Reading a helix against a mixed strand surface: substitutions on a minibinder for elongation factor 1-beta

How does one small protein hold a surface that is greasy in one place, polar in the next and charged in a third? That is the problem posed by elongation factor 1-beta from a Thermoproteota archaeon. On its strands the target shows nonpolar I43, A44 and L47 near the ring of Y11, with polar N79 and the charged pair E81 and R82 close by. Its loops add the ring of F45 and acidic E13. A binder has to cover the greasy parts, satisfy the polar ones and avoid setting like charges against each other.

No laboratory measurement stands behind what follows: structures and outcomes alike are computed predictions.

Target sequence: MGRVLLEVVLYPESADVLDSVRSSLQSKLAEVAEIVDVSERPIAFGLSAIAVRLIVDESLGTEPVERVLGEISGLSSFNIERVTRVL

The binder is a minibinder of 92 residues whose second and third helices face the target. Each trial starts from the incumbent, meaning the best-ranked design so far, and a substitution is carried forward only if the calculation ranks the new design higher. The first incumbent is the starting design.

Starting binder sequence: SLFSEEVEELIEEVKEFKEFAKRRLRRLKRRYRRAKRRRGRGRRERIAYLTKMIWINKQLVKLAPKILELLREGPSREEIEEIKELIEENSQ

Computed backbone of the complex, before any changes:
Amino acid sequence: MGRVLLEVVLYPESADVLDSVRSSLQSKLAEVAEIVDVSERPIAFGLSAIAVRLIVDESLGTEPVERVLGEISGLSSFNIERVTRVL
Amino acid sequence: SLFSEEVEELIEEVKEFKEFAKRRLRRLKRRYRRAKRRRGRGRRERIAYLTKMIWINKQLVKLAPKILELLREGPSREEIEEIKELIEENSQ
């Protein structure tokens, strides 16, 4: 059964919601993926993008992750920047 | 004083920077719409880049009035330098 590594970046609406977005993404993503790591990409004045690396079943693709991320309050947008097959 | 003159000049720079970010945001949104219509190699990367840049410029526009208030209320030297760096890095 093949696995894929997803490299995803999340863009919160504001610095005020960064902590709540980080907490929500961890709990919701754990339902559909193995979370490899979570880090921040600082921009300015307390605002950061959130970078996550996830492992998901290749047969399920990116759709379960996209669905979960679309449910997160306080998230302005996100992108799946890379998809890499792992074994 | 020199410090007060520096801050007054920075206030005007922030106002100009806000308008610059608004203009760039409009151009980025047009590029994003075109990129969404295109198919083929590199589409994912182009959309990711444009999504990031749109988000950054939206945040810069929203941050500008907060920066102006900070500057009018007496910024620290560290805050002044951070604001200058922000403008410099995002005026490309």

Trial 1. Binder residue A48 sits on helix 2, and alanine is about as small as a side chain gets. The substitution is A48K, which brings length and a positive charge. What does the calculation make of it?

Result: A48K is favored by the calculation and becomes part of the incumbent. A48 rests against the target's N79. K48 still does, and its backbone now also hydrogen-bonds to N79. That bond does not come from the new side chain, whose own contribution is probably its positive charge in a neighborhood that includes the target's acidic E81.

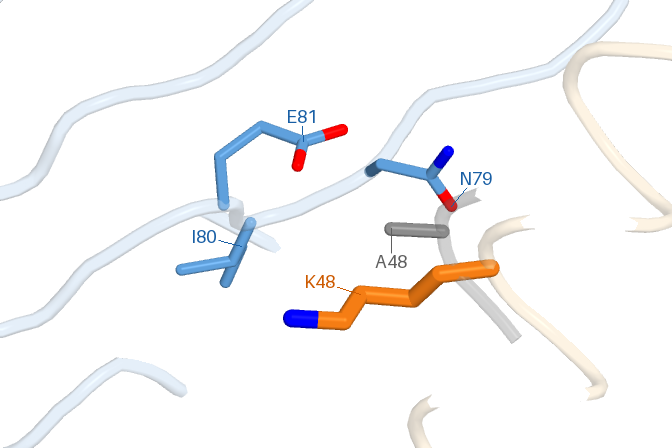
A48K, with the old side chain in gray, the new one in orange and the target's N79, I80 and E81 in blue. Throughout, dashed lines are the polar contacts of just the one model drawn; only those that persist from model to model count as bonds in the text.

Trial 2. Further along helix 2 is Q59, a neutral side chain that can hydrogen-bond. Q59I replaces it with a nonpolar, branched one. Is grease or polarity the better choice here?

Result: the modelled interaction gets weaker, and Q59 stays. In the incumbent, the Q59 side chain hydrogen-bonds to the backbone of the target's E13 and lies against L47. I59 keeps L47 and adds F45, but the bond to E13 is gone. Isoleucine's side chain has no group to make such a bond, which is the likely reason. Nearby, K48 also loses its contacts with N79.

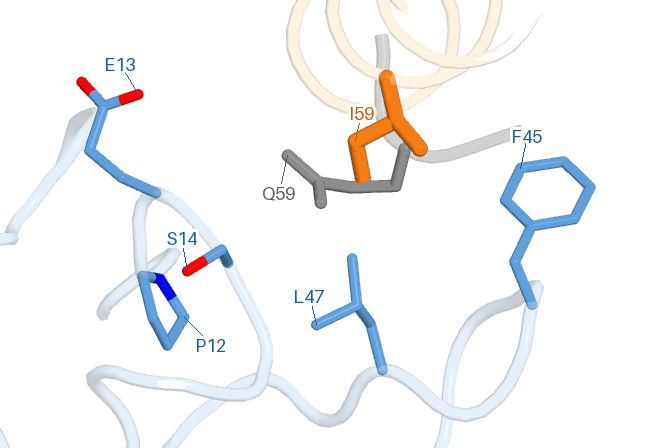
Q59I beside the target's P12, E13, S14, F45 and L47.

Trial 3. T51, also on helix 2, carries a hydroxyl group. T51V keeps nearly the same size and shape but makes the side chain wholly nonpolar. Does the hydroxyl matter?

Result: T51V is favored by the calculation, and V51 joins K48 in the incumbent. Before and after, residue 51 touches the same two target residues, Y11 and N79. A nonpolar side chain probably suits the ring of Y11 better. Around it, K52 and I56 of the binder both gain contact with the target's I43, while K48 lets go of N79.

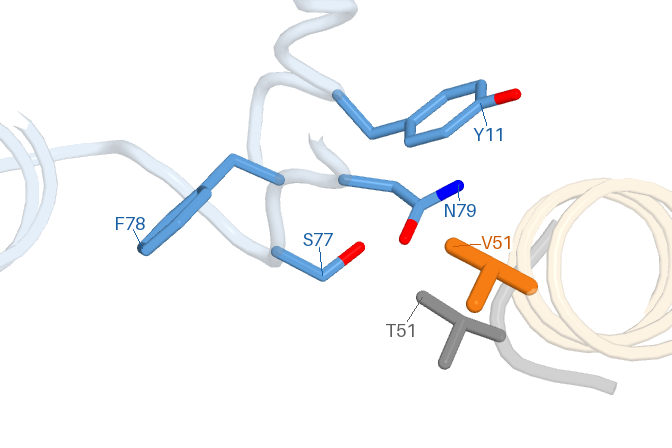
T51V beside the target's Y11, S77, F78 and N79.

Trial 4. E85 lies on helix 3. E85R turns a negative side chain into a longer, positive one. Does reversing a charge at this position matter?

Result: E85R is disfavored by the calculation, so E85 remains. Neither side chain makes a lasting contact with the target, so nothing at position 85 itself explains the drop. The changes are elsewhere: binder residue I56 loses the target's A44 and F45, and N90 loses F45, while L63 gains F45. Why this substitution should have that effect is not clear from the contacts.

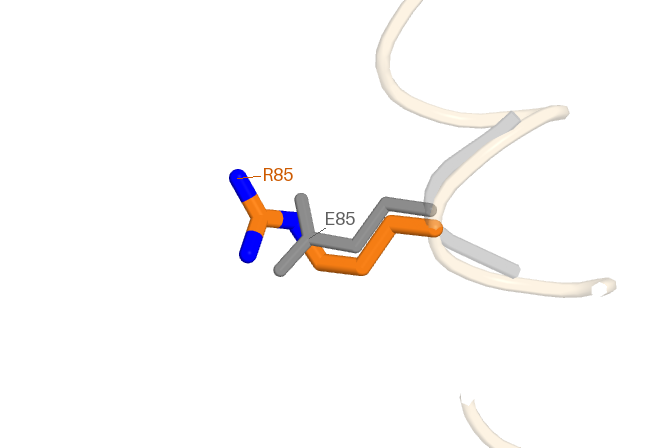
E85R, with the old binder laid onto the new pose and no target residue close enough to be drawn.

Trial 5. Three positions on helix 2 change together: K48Y, K52T and Q59R. A long charged side chain becomes an aromatic one, another becomes short and polar, and a neutral one becomes positive. How does the set fare?

Result: the modelled interaction gets far weaker, and all three are dropped. In the incumbent, K48 touches the target's E81, K52 covers Y11 and I43, and Q59 holds the backbone of E13 and rests against L47. The new complex is predicted too uncertainly for its contacts to be read. Threonine may be too short to cover what K52 covers, but the three effects cannot be separated.

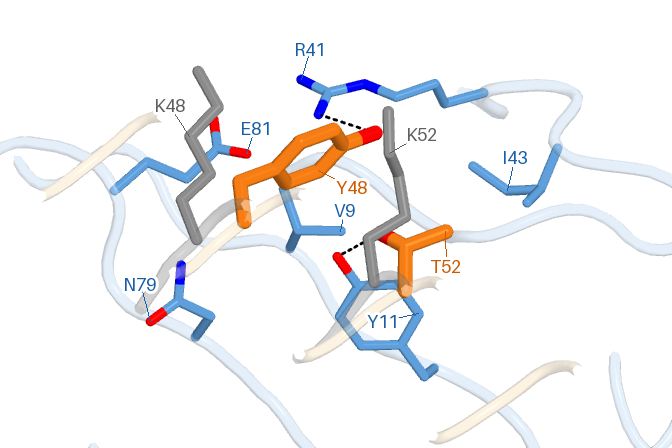
K48Y and K52T beside the target's V9, Y11, R41, I43, N79 and E81.

Trial 6. L86 is a nonpolar residue on helix 3. L86W swaps it for the largest side chain of all, flat and aromatic. Is more surface better?

Result: L86W is disfavored by the calculation, and L86 stays. Leucine and tryptophan both lie against the target's F45, so the list of contacts does not separate them. The added bulk may simply fit less well in the space available.

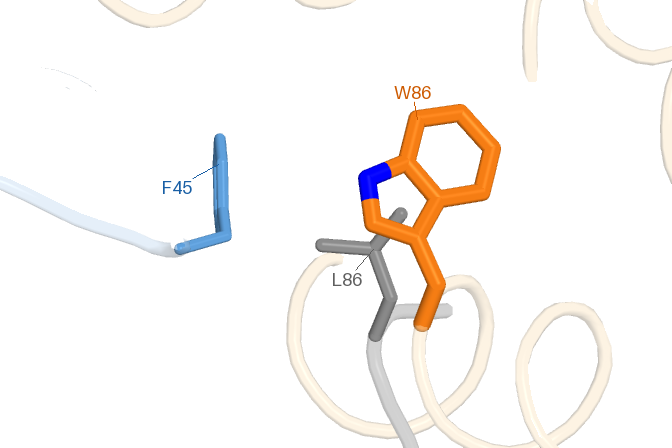
L86W beside the target's F45.

Trial 7. K18 belongs to helix 1. K18R exchanges one positive side chain for another. What should a change like this do?

Result: the calculation sees essentially no difference, and the incumbent keeps K18. Neither residue has a lasting contact with the target, and the charge is the same, so a neutral outcome is unsurprising.

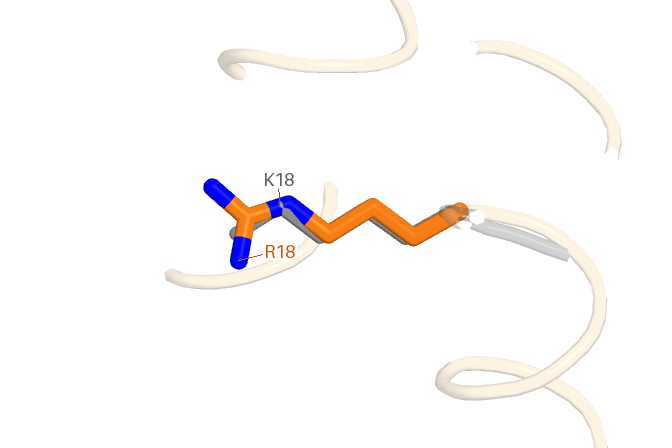
K18R, with no target residue close enough to be drawn.

Trial 8. Back on helix 2, K48H replaces a long, positive side chain with a ring that is mostly uncharged at neutral pH. Can histidine stand in for lysine?

Result: K48H is disfavored by the calculation, and K48 stays. On paper H48 has more contacts: it keeps the target's E81, touches N79 and hydrogen-bonds to N79 through its backbone. A weaker charge attraction to E81 is the probable cost. The neighbors shift as well, with R44 losing E81 and both K52 and I56 losing I43.

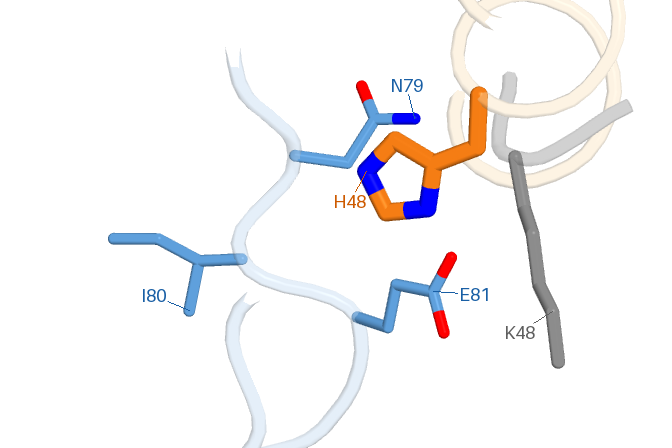
K48H beside the target's N79, I80 and E81.

Trial 9. Three more helix 2 positions change at once: R44H, V51L and L60F. One loses most of its charge, one grows by a carbon, and one trades a branched chain for a ring. What is the combined effect?

Result: the modelled interaction gets far weaker, and none is kept. H44 keeps R44's contact with the target's E81 and adds a side-chain hydrogen bond to that residue's backbone. F60 touches F45, as L60 does. L51, however, keeps N79 and loses Y11. That lost contact is the most visible deficit and may contribute, though the set does not isolate it.

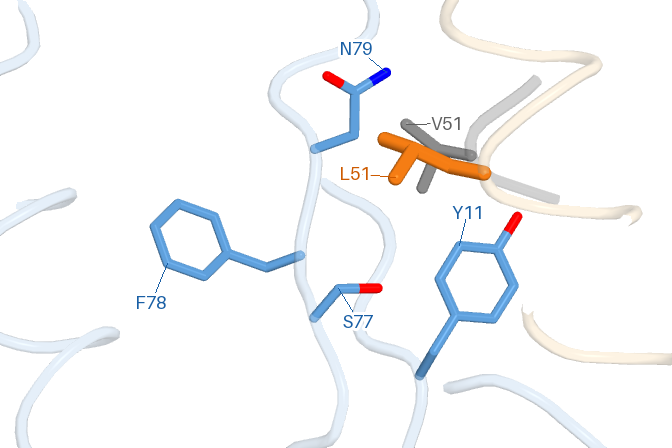
V51L beside the target's Y11, S77, F78 and N79.

Trial 10. V51N puts a polar amide at position 51, within reach of an asparagine on the target. Is a possible hydrogen bond worth more than a nonpolar side chain?

Result: V51N is disfavored by the calculation, and V51 remains. N51 does hydrogen-bond to the target's N79, but it no longer rests against Y11, and the whole binder shifts in the model. R44 and K48 lose E81, and K52 loses I43, although K48 picks up new bonds to N79 and to the backbone of I80. The new bond probably does not repay the lost nonpolar cover on Y11.

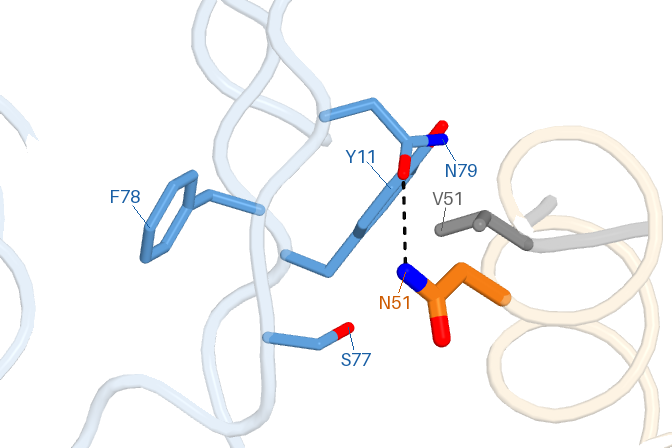
V51N beside the target's Y11, S77, F78 and N79.

Trial 11. N90 sits near the end of helix 3. N90W replaces a small polar side chain with a large aromatic one. Does the ring change anything?

Result: the design ranks level with the incumbent, which keeps N90. Both side chains touch the target's F45 and no other residue. The extra size seems to reach nothing new, which fits the flat outcome.

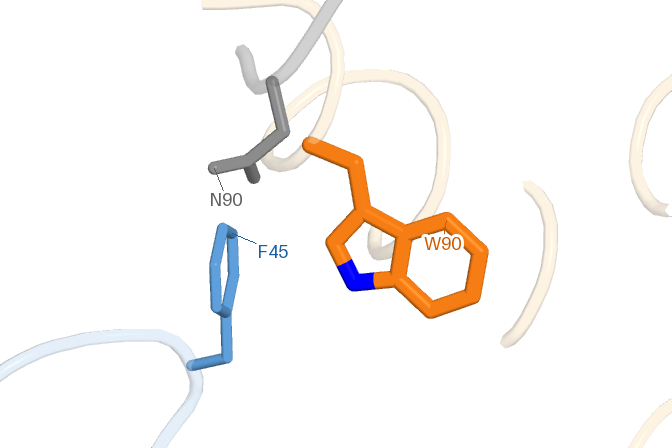
N90W beside the target's F45.

Trial 12. K48E reverses the charge at position 48. What happens when lysine becomes glutamate?

Result: K48E is strongly disfavored by the calculation, and K48 stays. E48 touches the target's N79 and E81, and its backbone hydrogen-bonds to N79. Elsewhere the binder's K66 even forms a salt bridge with the target's D16. Yet E48 and E81 are both negative, and their repulsion is the likely reason for the large loss.

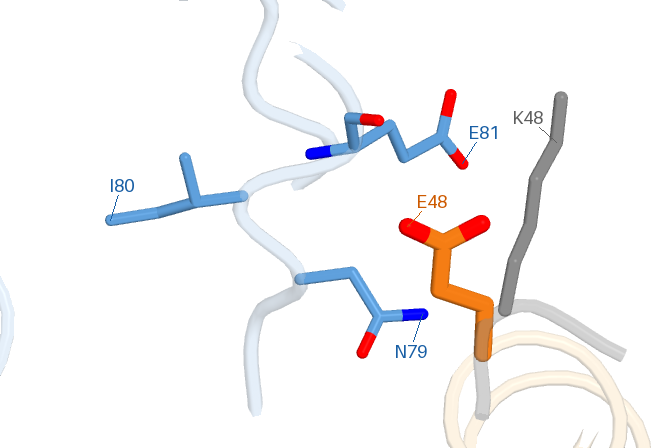
K48E beside the target's N79, I80 and E81.

Trial 13. R44H returns, now with I56V on the same helix and N90Y on helix 3. I56V trims a single carbon, and N90Y adds a ring with a hydroxyl. How does this combination do?

Result: the modelled interaction gets weaker, and the incumbent is unchanged. H44 again touches the target's E81 and hydrogen-bonds to its backbone. I56 covers I43, A44 and F45, whereas V56 holds none of them. Y90 moves from F45 to I43. Valine's shorter side chain may explain the gap at 56, but the share of each substitution is unknown.

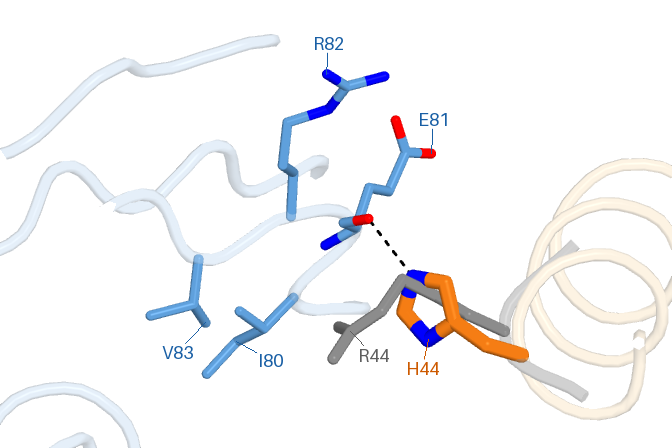
R44H beside the target's I80, E81, R82 and V83.

Trial 14. Q59H, L60R and L86R come together, the first two on helix 2 and the third on helix 3. Two leucines become positive, and a neutral amide becomes a ring. What does the calculation say?

Result: this set is strongly disfavored, and nothing is carried forward. H59 keeps the target's L47 but loses the bond to the backbone of E13. R60 loses F45, while R86 still touches it. I56, though unchanged, drops A44 and F45. Charged side chains are probably poor replacements for leucine beside F45, but no single substitution can be blamed.

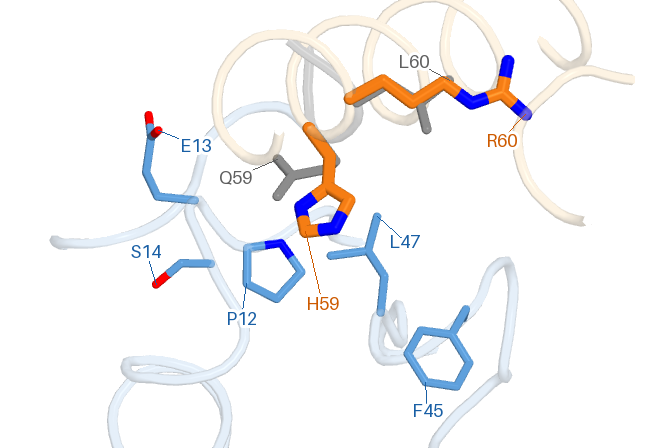
Q59H and L60R beside the target's P12, E13, S14, F45 and L47.

Trial 15. K48I, I67L and N90I are tried as a group. Positions 48 and 67 are on helix 2 and 90 is on helix 3. Two polar or charged residues become nonpolar, and one nonpolar residue changes shape. Which way does the balance tip?

Result: the set is favored by the calculation, and all three enter the incumbent. The contacts at these positions hardly move: I48 touches the target's E81 as K48 does, I90 touches F45 as N90 does, and residue 67 has no lasting contact either way. The binder's E89 gains F45, but R44 now sits close to the like-charged R82. The contacts do not explain the gain or show which substitution supplies it.

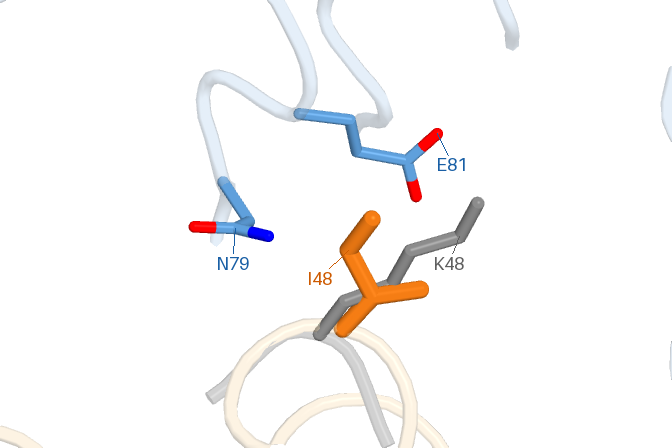
K48I beside the target's N79 and E81.

Trial 16. W55 lies midway along helix 2. W55L replaces a large aromatic side chain that can hydrogen-bond with a smaller one that cannot. How much rests on this residue?

Result: W55L is strongly disfavored by the calculation, and W55 stays. The tryptophan covers the target's Y11, P12, I43 and L47, and its side chain hydrogen-bonds to the backbone of P12. With leucine, the complex is no longer predicted with enough certainty to list contacts. Leucine is probably too small to cover the same ground.

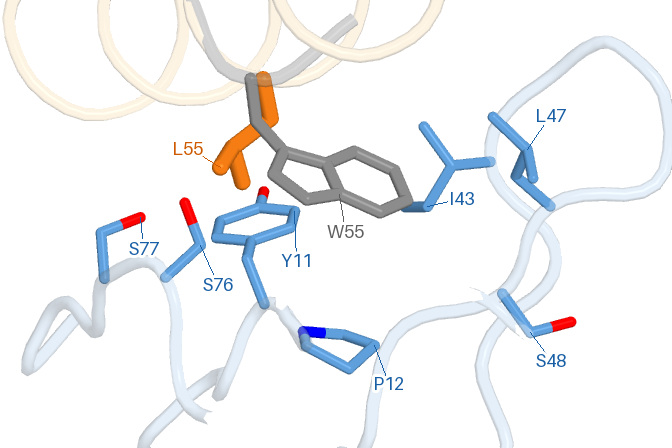
W55L, laid onto the earlier design's pose, beside the target's Y11, P12, I43, L47, S48, S76 and S77.

Trial 17. I48M replaces one nonpolar side chain with another that is longer and more flexible. Does the shape matter at position 48?

Result: the calculation finds the two about equal, and I48 is retained. M48 keeps the target's E81, adds contact with N79 and gains a backbone hydrogen bond to it. R44 moves out of its close approach to R82, but I56 loses A44. Both side chains are nonpolar and similar in size, which may be why the ranking holds steady.

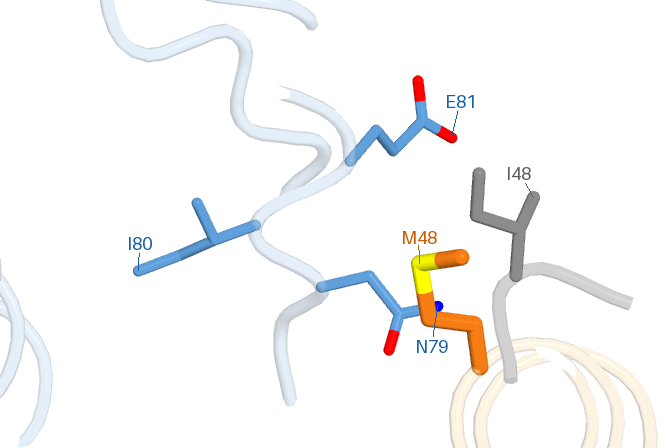
I48M beside the target's N79, I80 and E81.

Trial 18. I48R, V51T and Q59D change three helix 2 positions together. One gains a positive charge, one regains a hydroxyl, and one becomes negative. What follows?

Result: the modelled interaction gets far weaker, and all three are rejected. The incumbent's I48 touches the target's E81, V51 touches Y11 and N79, and Q59 bonds to the backbone of E13 and lies against L47. The new arrangement is too uncertain to compare with these. A negative D59 near acidic E13 could well be unfavorable, but the effects remain tangled.

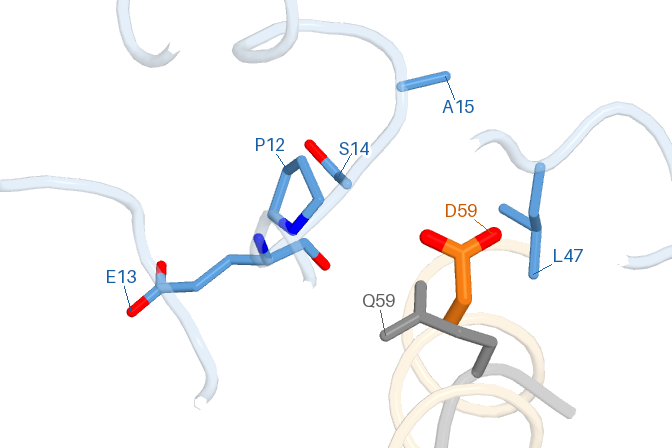
Q59D beside the target's P12, E13, S14, A15 and L47.

Trial 19. R44Q removes a positive charge from the start of the helix 2 contact region and leaves a neutral side chain that can still hydrogen-bond. Is the charge needed?

Result: the ranking is essentially unchanged, and the incumbent keeps R44. R44 touches the target's E81 but sits close to the like-charged R82. Q44 gives up both and hydrogen-bonds through its side chain to the backbone of I80. Gains and losses may roughly cancel.

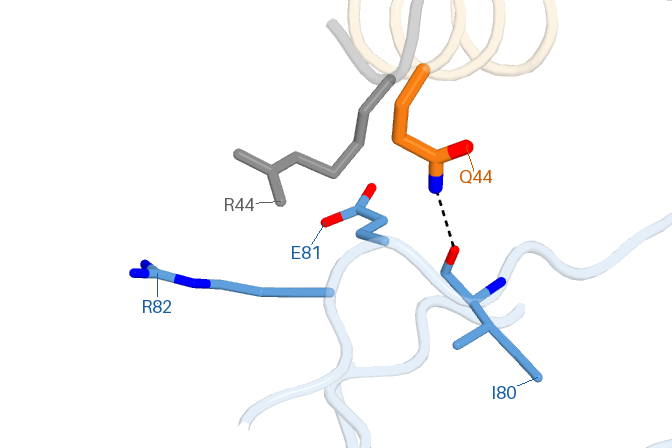
R44Q beside the target's I80, E81 and R82.

The best design is therefore the incumbent from trial 15. It differs from the start by A48I, T51V, I67L and N90I, and the calculation ranks it far above the starting design, with a confidently predicted interface.

Final binder sequence: SLFSEEVEELIEEVKEFKEFAKRRLRRLKRRYRRAKRRRGRGRRERIIYLVKMIWINKQLVKLAPKLLELLREGPSREEIEEIKELIEEISQ

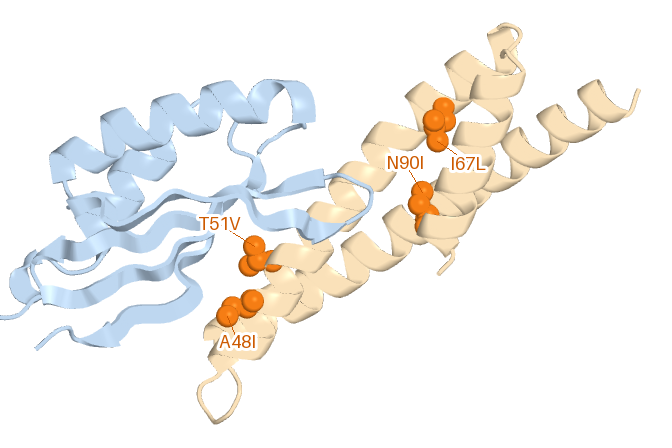
The whole final complex, with the target in pale blue, the binder in pale orange and the side chains that differ from the start as orange spheres.

What does this target want from a binder? The predictions favor a helix with W55 at its center, a large aromatic side chain that covers Y11, P12, I43 and L47 and also bonds to the backbone of P12. Shrinking it to leucine is costly. Beside it, position 51 favors a small, branched, nonpolar side chain against Y11: valine ranks above threonine and asparagine, and leucine appears only in a losing group.

Position 59 favors glutamine, whose neutral side chain reaches the backbone of E13. Isoleucine loses that bond and ranks lower, while arginine, histidine and aspartate appear only in groups that do much worse. K62 also bonds to E13 in the final model, by hydrogen bond and salt bridge, but it is never varied.

Position 48, near E81, favors lysine over alanine, histidine and especially glutamate, so a negative charge is the thing to avoid. Isoleucine arrives within a favored group, and methionine matches it. Position 44 accepts arginine or glutamine about equally.

Around F45, the predictions favor keeping nonpolar I56, L60 and L86. Tryptophan at 86 ranks lower, and the other changes at these positions come only in losing groups. Position 90 is more tolerant: tryptophan matches asparagine, and isoleucine is part of a favored set. Finally, E85R is a caution that a residue without target contacts can still matter to the prediction, and that counting contacts alone does not foretell the ranking.